Nanobody replacements against Bifidobacterium crudilactis Cas2

The target was the CRISPR-associated endonuclease Cas2 from Bifidobacterium crudilactis.

Target sequence: MLVIVAYDVNVGTPQGRRRLRLVAKMCKKYGQRVQNSVFECSVTPSDYLVLKHNLQQLIDTESDSLRYYNLGANYSNRIEHIGAQRHLPTDDVMMV

Starting nanobody, numbered sequentially along the chain: QVQLQESGGGLVQPGGSLRLSCAASGLTSSVYILSWYRQAPGKERELVATTVLGGTRPQYADSVKGRFTISRDNAKNTVSLQMNSLKPEDTAVYYCNLEKLTKYGSRNYWGQGTQVTVSS

A model of the two together, with the target as the first chain:
Amino acid sequence: MLVIVAYDVNVGTPQGRRRLRLVAKMCKKYGQRVQNSVFECSVTPSDYLVLKHNLQQLIDTESDSLRYYNLGANYSNRIEHIGAQRHLPTDDVMMV
Amino acid sequence: QVQLQESGGGLVQPGGSLRLSCAASGLTSSVYILSWYRQAPGKERELVATTVLGGTRPQYADSVKGRFTISRDNAKNTVSLQMNSLKPEDTAVYYCNLEKLTKYGSRNYWGQGTQVTVSS
């Protein structure tokens, strides 16, 4: 199934900037970045439960938010894209 | 605290196989990423394989895809790297890495490394 993960992390502090990097790192294990804070994750139901649990441990619920949009298996007609397609580079892993 | 011990390295002929193991102790209920790295003499340490503890899909470096398989025994906190169709360019010290992630940051733990030598 395809799940869209959208997050908003408060980056007004060094701690918030660290959380942003770790949230993105975890999302990269499950999917592709399609916007700065939006991932398309192709996951099984068990991987989805693990992803949700892990992301919840990485945010500060008083200042950050997570949104999950479950598009199911037949998702191709539920996504429309206009404009440039970019793969945002990772900060920390195999490409550096 | 967290401690990692690699095992299973050795000398093998080209085309042969080895199975590395990483035994982890001192784990908590936190988020962990387990990875295998390797470093050949005179080269930078490179990522070989990585997985999230808890049942995600493993990811591999392009140079080892289809030849190496990471697997996990969740009950034993042991992660293995099955290395098939070994080539001389796979010769390196292989390191187990565990990254603990929390909302406060991350911390990396490293094993001592195990030597893999592929030579005829």
């Amino acid at each position: 199934m395809l799940v869209i993960v959208a997050y908003d992390v408060n980056v007004g502090t060094p701690q918030g900037r660290r959380r942003l990097r770790l949230v993105a790192k975890m999302c990269k294990k499950y999917g592709q970045r399609v916007q700065n804070s939006v991932f398309e994750c192709s996951v099984t139901p068990s991987d989805y439960l693990v992803l949700k649990h892990n992301l919840q441990q990485l945010i500060d619920t008083e200042s950050d938010s997570l949104r999950y949009y479950n598009l199911g298996a037949n998702y191709s007609n539920r996504i429309e894209h206009i404009g440039a397609q970019r793969h945002l580079p990772t900060d920390d892993v195999m490409m550096v | 605290q967290v401690q990692l011990q690699e095992s299973g390295g050795g000398l093998v002929q080209p085309g042969g196989s080895l199975r590395l193991s990483c035994a982890a102790s001192g784990l908590t209920s936190s988020v962990y990423i387990l990875s295998w790295y390797r470093q050949a003499p005179g080269k930078e340490r490179e990522l070989v394989a990585t997985t999230v503890l808890g049942g995600t899909r493993p990811q591999y470096a392009d140079s080892v895809k289809g030849r190496f398989t990471i697997s996990r025994d969740n009950a034993k906190n042991t992660v293995s790297l099955q290395m098939n169709s070994l080539k001389p360019e796979d010769t390196a010290v292989y390191y187990c890495n565990l990254e603990k992630l929390t909302k406060y940051g991350s911390r990396n733990y490293w094993g001592q490394g195990t030597q893999v030598t592929v030579s005829s």

All structures and binding effects described here were predicted by computation, and none was measured in the laboratory.

Round 1. The R57L and Q59Y variant's affinity was estimated to be far lower than that of the running best, the starting nanobody. In CDR2, R57 had hydrogen-bonded to the backbone of target Y30 and S42, while Q59 had bonded to the backbone of target K28 and rested against K29. The variant could not be placed reliably. Leucine has no side-chain donor and tyrosine is bulkier than glutamine, so either could have been responsible.

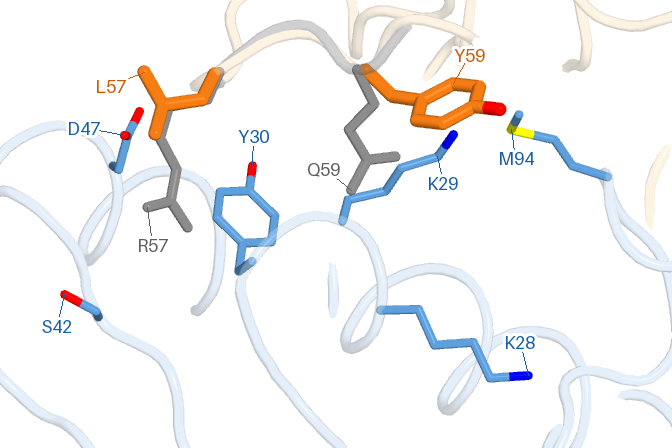
R57L and Q59Y laid onto the earlier pose near target K28, K29, Y30 and S42, with old side chains gray, new ones orange and target residues blue. In every panel, a dashed line is a polar contact in that particular model; the discussion ignores those that don't recur across predictions.

Round 2. Relative to the running best, G55N with K103A was predicted to bind much worse. G55 in CDR2 had only grazed target D47, but K103 in CDR3 had lain against target R19, L58 and I59 and made a backbone-to-backbone hydrogen bond with target Q57. No dependable complex emerged. Alanine would give up the packing of lysine's long aliphatic stem, a plausible cause, although the asparagine may also have mattered.

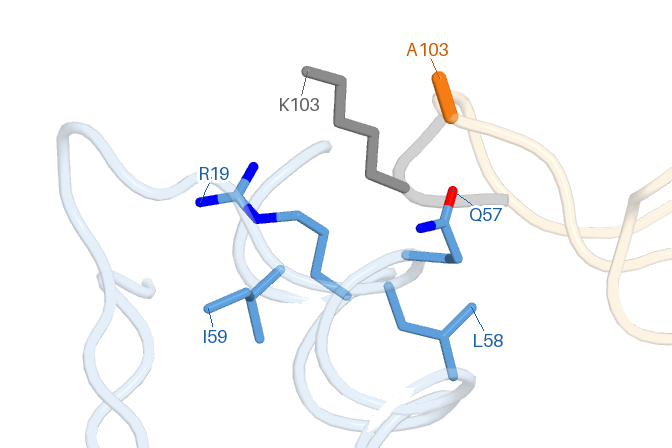
K103A overlaid on the earlier pose, with target R19, Q57, L58 and I59.

Round 3. Here S29N with R57K kept predicted binding about steady. Binder S29 in CDR1 had had no consistent contact, and the asparagine only brushed target Q57. The lysine lost arginine's bonds to the backbone of target Y30 and S42 and just reached D47, while binder Q59 came away from target K29. The contacts did not explain why these losses cost so little. The starting design stayed in place.

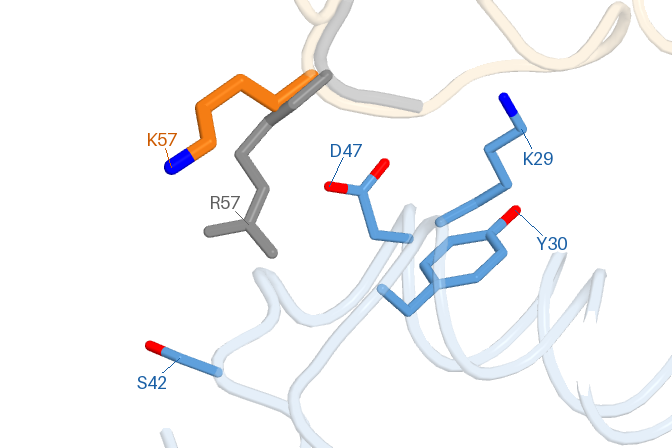
R57K beside target K29, Y30, S42 and D47.

Round 4. The V31A and R57K variant's affinity was estimated to be higher than that of the running best. Binder V31 in CDR1 had touched target N54 and Q57, and alanine retained only N54. This time the lysine lay against target Y30 and bonded to the S42 backbone. Binder S29 gained a backbone hydrogen bond to target H53, though Q59 again lost its packing against target K29. The smaller residue at 31 may have let CDR1 settle differently, but it was never tested alone. Both replacements were carried forward.

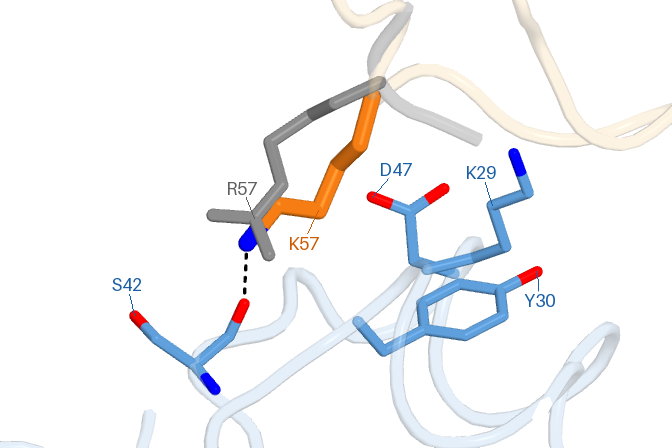
R57K with target K29, Y30, S42 and D47 around it.

Round 5. Relative to the running best, G54Y, P58T and Q59E together were predicted to bind better. Within CDR2, tyrosine at 54 skimmed target V50 as glycine had, and position 58 made no steady contact before or after. The glutamate turned glancing contacts with target K28 and K29 into a salt bridge with K29, suiting this lysine-rich helix. Binder T56 also settled against target D47, while binder I33 and L101 lost their packing with target K25 and L58, respectively. The salt bridge was an attractive explanation but was not isolated. All three were kept.

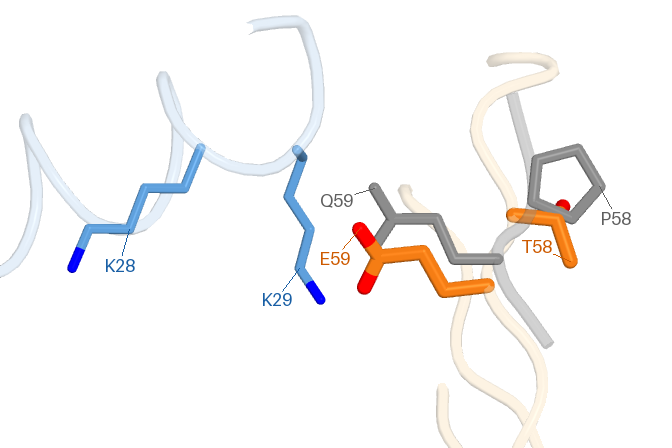
Q59E and P58T with target K28 and K29.

Round 6. Here G55S raised predicted binding. The glycine had sat at the edge of contact with target D47 and V50. Serine hydrogen-bonded to target Y30 and D47 and also nestled against Y30. A hydroxyl can both donate and accept hydrogen bonds, and this one was apparently small enough to serve both the tyrosine and the carboxylate without crowding them. As the only change, it could be credited with the gain, and it joined the running best.

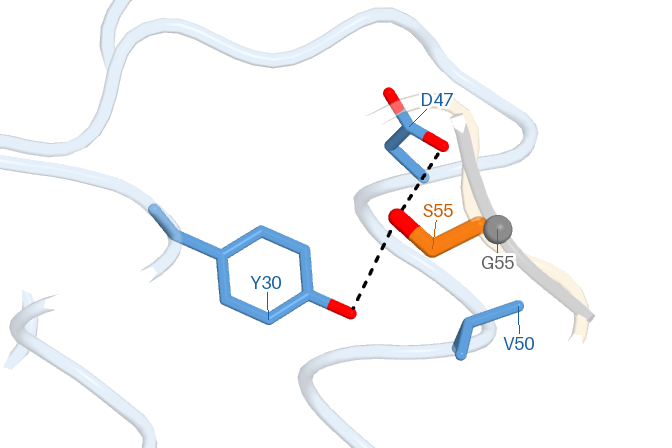
G55S among target Y30, D47 and V50.

Round 7. The I33D and Y104Q variant's affinity was estimated to be far below that of the running best. I33 in CDR1 had rested on target M26 and K29, whereas Y104 in CDR3 had scarcely reached target R18. The modelling gave no trustworthy arrangement. Despite the nearby lysines, a carboxylate is probably a poor substitute for a hydrophobic side chain against methionine, though a cost from Y104Q could not be excluded.

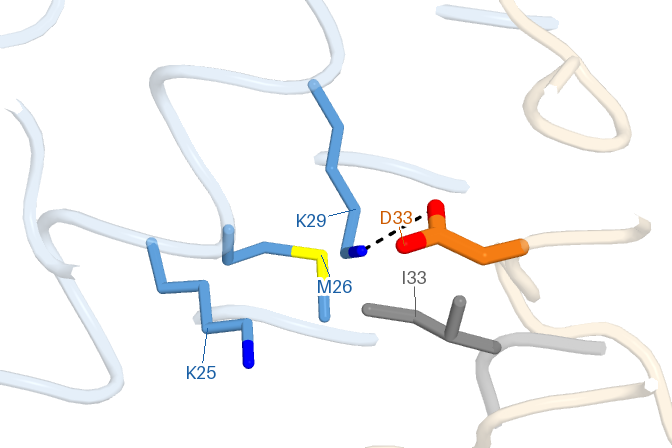
I33D near target K25, M26 and K29.

Round 8. Relative to the running best, S30N was expected to bind about the same. This CDR1 serine had made only marginal contact with target H53, N54 and Q57, and asparagine remained marginal to N54 and Q57. One small polar residue had replaced another at the rim, with little to gain or lose. It was not adopted.

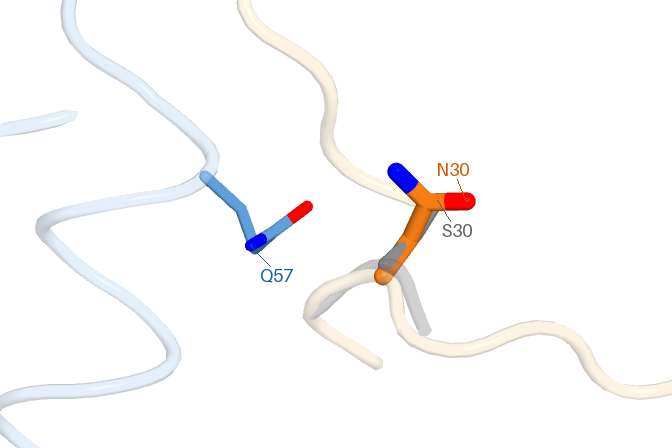
S30N next to target Q57.

Round 9. Here S106V left predicted binding essentially unchanged. Valine at this CDR3 position leaned on target L22 just as serine had, but binder L101 lost its own contact with L22. A more hydrophobic partner ought to suit leucine, so the valine may simply have traded one contact for another. Serine stayed.

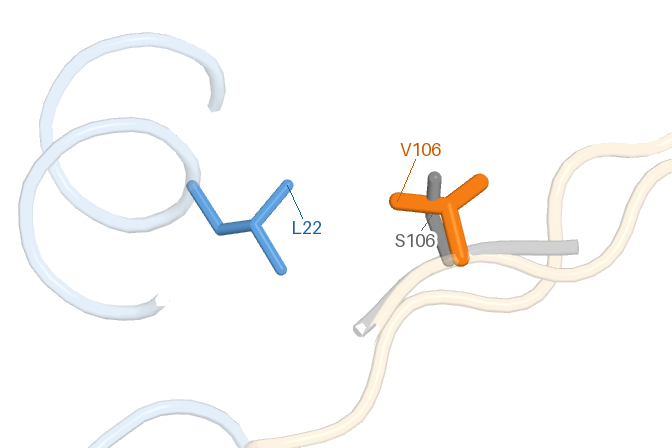
S106V beside target L22.

Round 10. The S29K and I33A variant's affinity was estimated to be much lower than that of the running best. Binder S29 had bonded to target H53 through its backbone, and I33 had covered target M26 and K29. The variant had no reliable placement. A backbone bond need not depend on the side chain, so suspicion fell more on the lost isoleucine, as in round 7, although neither round changed it alone.

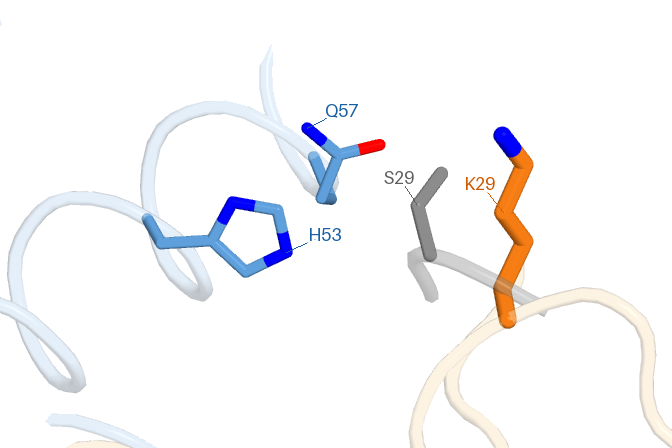
S29K superimposed on the earlier pose, with target H53 and Q57.

Round 11. Relative to the running best, S29H with T56R was predicted to bind worse. Histidine preserved the backbone bond to target H53. Binder T56 had held target D47 through packing and through backbone and side-chain hydrogen bonds, of which arginine kept only the backbone bond. Binder S55 also lost its packing against target Y30. No salt bridge appeared despite the opposite charges, suggesting that threonine's short reach suited D47 better.

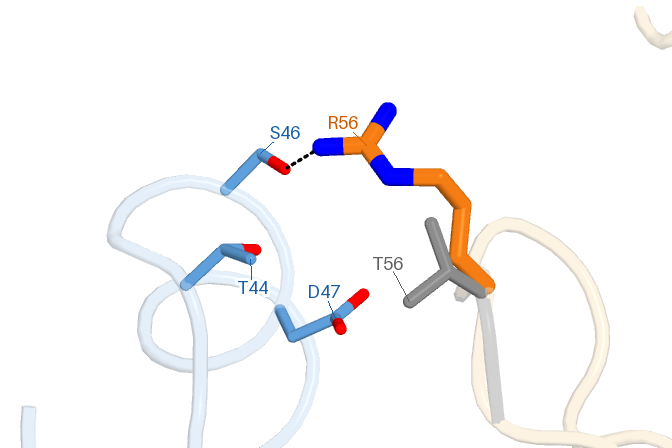
T56R with target T44, S46 and D47.

Round 12. Here V52Y, Y54W and S55E lowered predicted binding sharply. Binder V52 had fitted against target M26, K29 and Y30, Y54 had been peripheral to target V50, and S55 had bonded to target Y30 and D47. No convincing complex was obtained. Tyrosine may have overfilled the valine's site, and glutamate would have brought a like charge toward D47, but the three effects could not be separated.

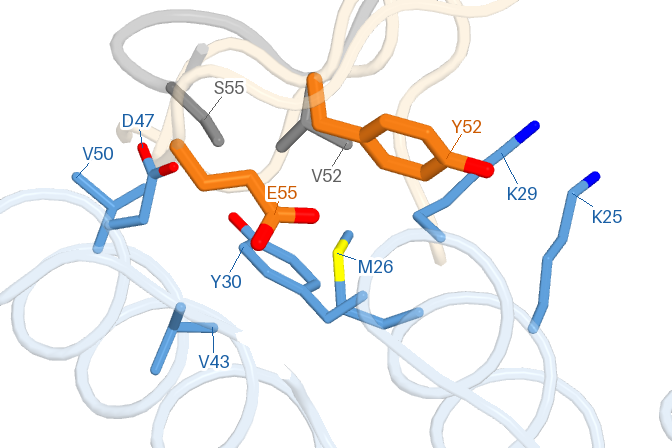
V52Y and S55E laid onto the earlier pose, near target M26, K29, Y30, D47 and V50.

Round 13. The E59W variant's affinity was estimated to be far lower than that of the running best. The glutamate had formed the salt bridge with target K29, and with tryptophan the binding mode became uncertain. This single replacement removed the charge and added a large ring. Because neutral glutamine had been workable here and tyrosine had featured in the round 1 loss, bulk was probably part of the problem.

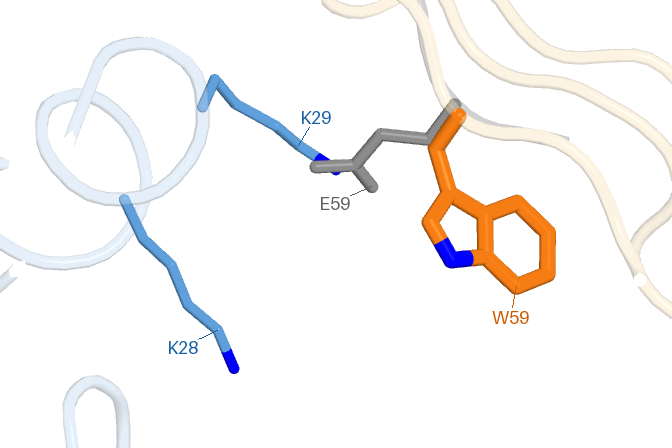
E59W overlaid on the earlier pose beside target K28 and K29.

Round 14. Relative to the running best, S29G with S106Q was expected to bind about equally well. Glycine retained the backbone bond to target H53, showing that the modelled bond needed no side chain. Glutamine stayed against target L22 and added a hydrogen bond to K25, while binder Y104 gained a backbone bond to target R18. The additions brought no clear benefit, for reasons the contacts did not reveal, and neither replacement was kept.

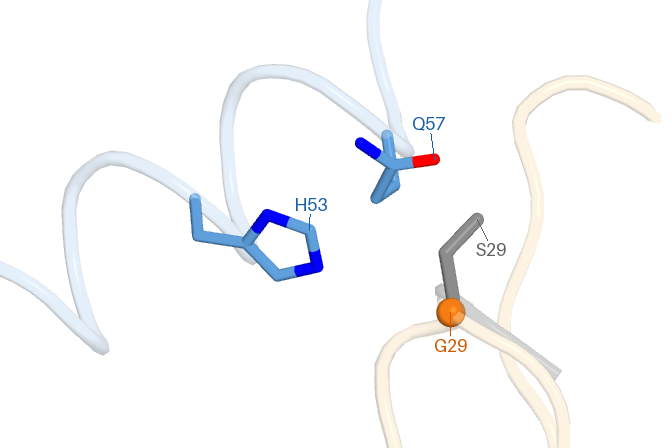
S29G with target H53 and Q57.

Round 15. Here S29D with Y104P cut predicted binding severely. Binder S29 had supplied the backbone bond to target H53, and Y104 had only brushed target R18. The variant could not be positioned with confidence. Proline restricts the backbone and might have distorted CDR3 right beside K103, although the new charge at binder position 29 remained a possible cause.

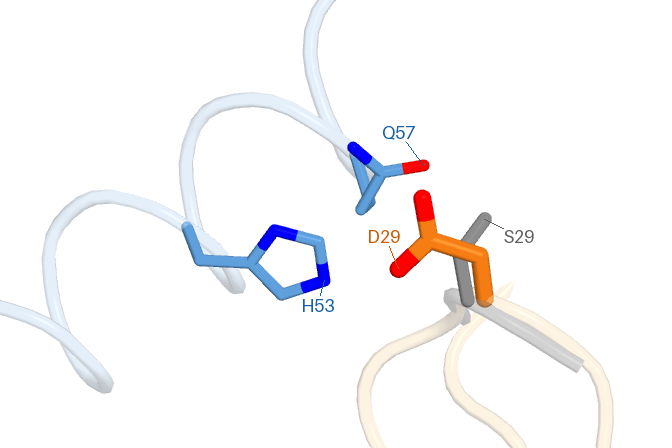
S29D superimposed on the earlier pose near target H53 and Q57.

Round 16. The K57Q and T102I variant's affinity was estimated to be well below that of the running best. Binder K57 had lain along target Y30 and bonded to the S42 backbone, while T102 in CDR3 had made slight contact with target L22, Q57 and L58. No reliable structure resulted. Glutamine is shorter than lysine or arginine and uncharged, so it may have served the S42 backbone poorly, but the isoleucine could also have disturbed CDR3.

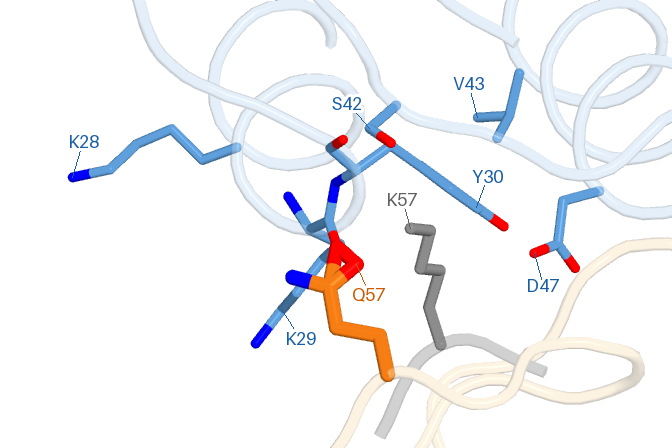
K57Q among target K29, Y30, S42 and D47.

Round 17. Relative to the running best, S30T with S55R was predicted to bind far worse. Threonine at 30 stayed marginal to target N54 and Q57. Arginine gave up serine's hydrogen bond to target Y30 but lay against Y30 and D47, formed a salt bridge with D47 and bonded to the target K29 backbone. Meanwhile binder T56 lost its packing on target D47, and binder K57 lost both target Y30 and S42. The large side chain seemed to have won its contacts at its neighbours' expense.

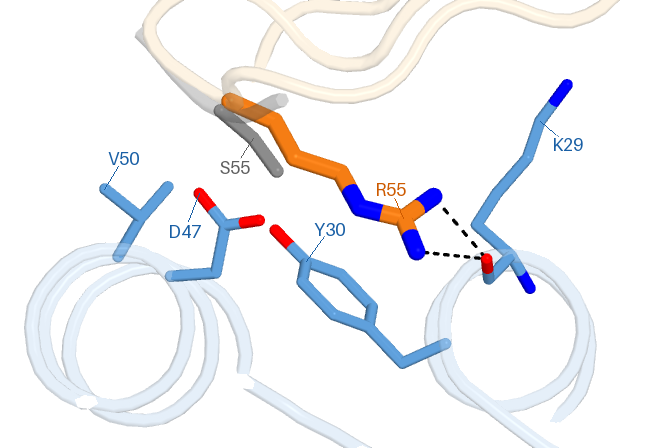
S55R with target K29, Y30, D47 and V50.

The best design overall came from round 6 and carried V31A, G54Y, G55S, R57K, P58T and Q59E. It was predicted to bind far better than the starting nanobody, with a confidently modelled interface.

Final sequence: QVQLQESGGGLVQPGGSLRLSCAASGLTSSAYILSWYRQAPGKERELVATTVLYSTKTEYADSVKGRFTISRDNAKNTVSLQMNSLKPEDTAVYYCNLEKLTKYGSRNYWGQGTQVTVSS

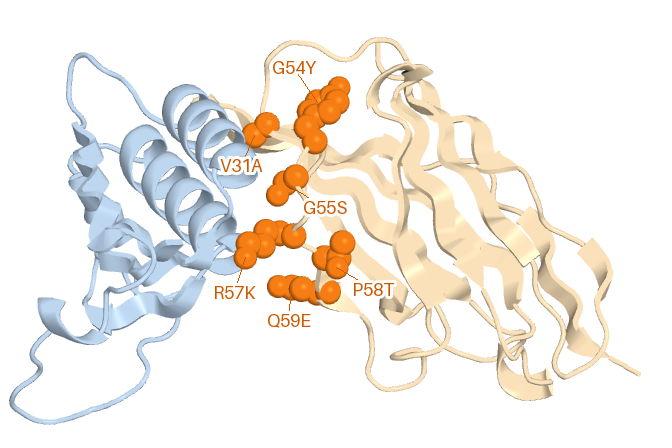
The whole final complex, with the target pale blue, the binder pale orange and side chains that differ from the start as orange spheres.

For this target, the predictions favored a closely fitted CDR2: small hydroxyl residues at binder 55 and 56 for target Y30 and D47, a long basic residue at 57 reaching the target S42 backbone, and glutamate at 59 for target K29. The best model also paired binder E99 with target K25. Its nonpolar contacts came from binder I33 and V52 on target M26 and K29, L101 on target L22, and K103 along target R19, L58 and I59. Binder A31 sat against target N54, while binder 29 contributed through its backbone, and 30 and 106 tolerated modest changes.

The predictions argued against aromatic bulk at binder 59 and large charged residues at 55 or 56, even where a salt bridge was available. They also discouraged enlarging V52, shortening I33 or K103, removing the charge at 57 and replacing Y104. Apart from tryptophan at 59, those warnings rested on combined replacements and were correspondingly less certain.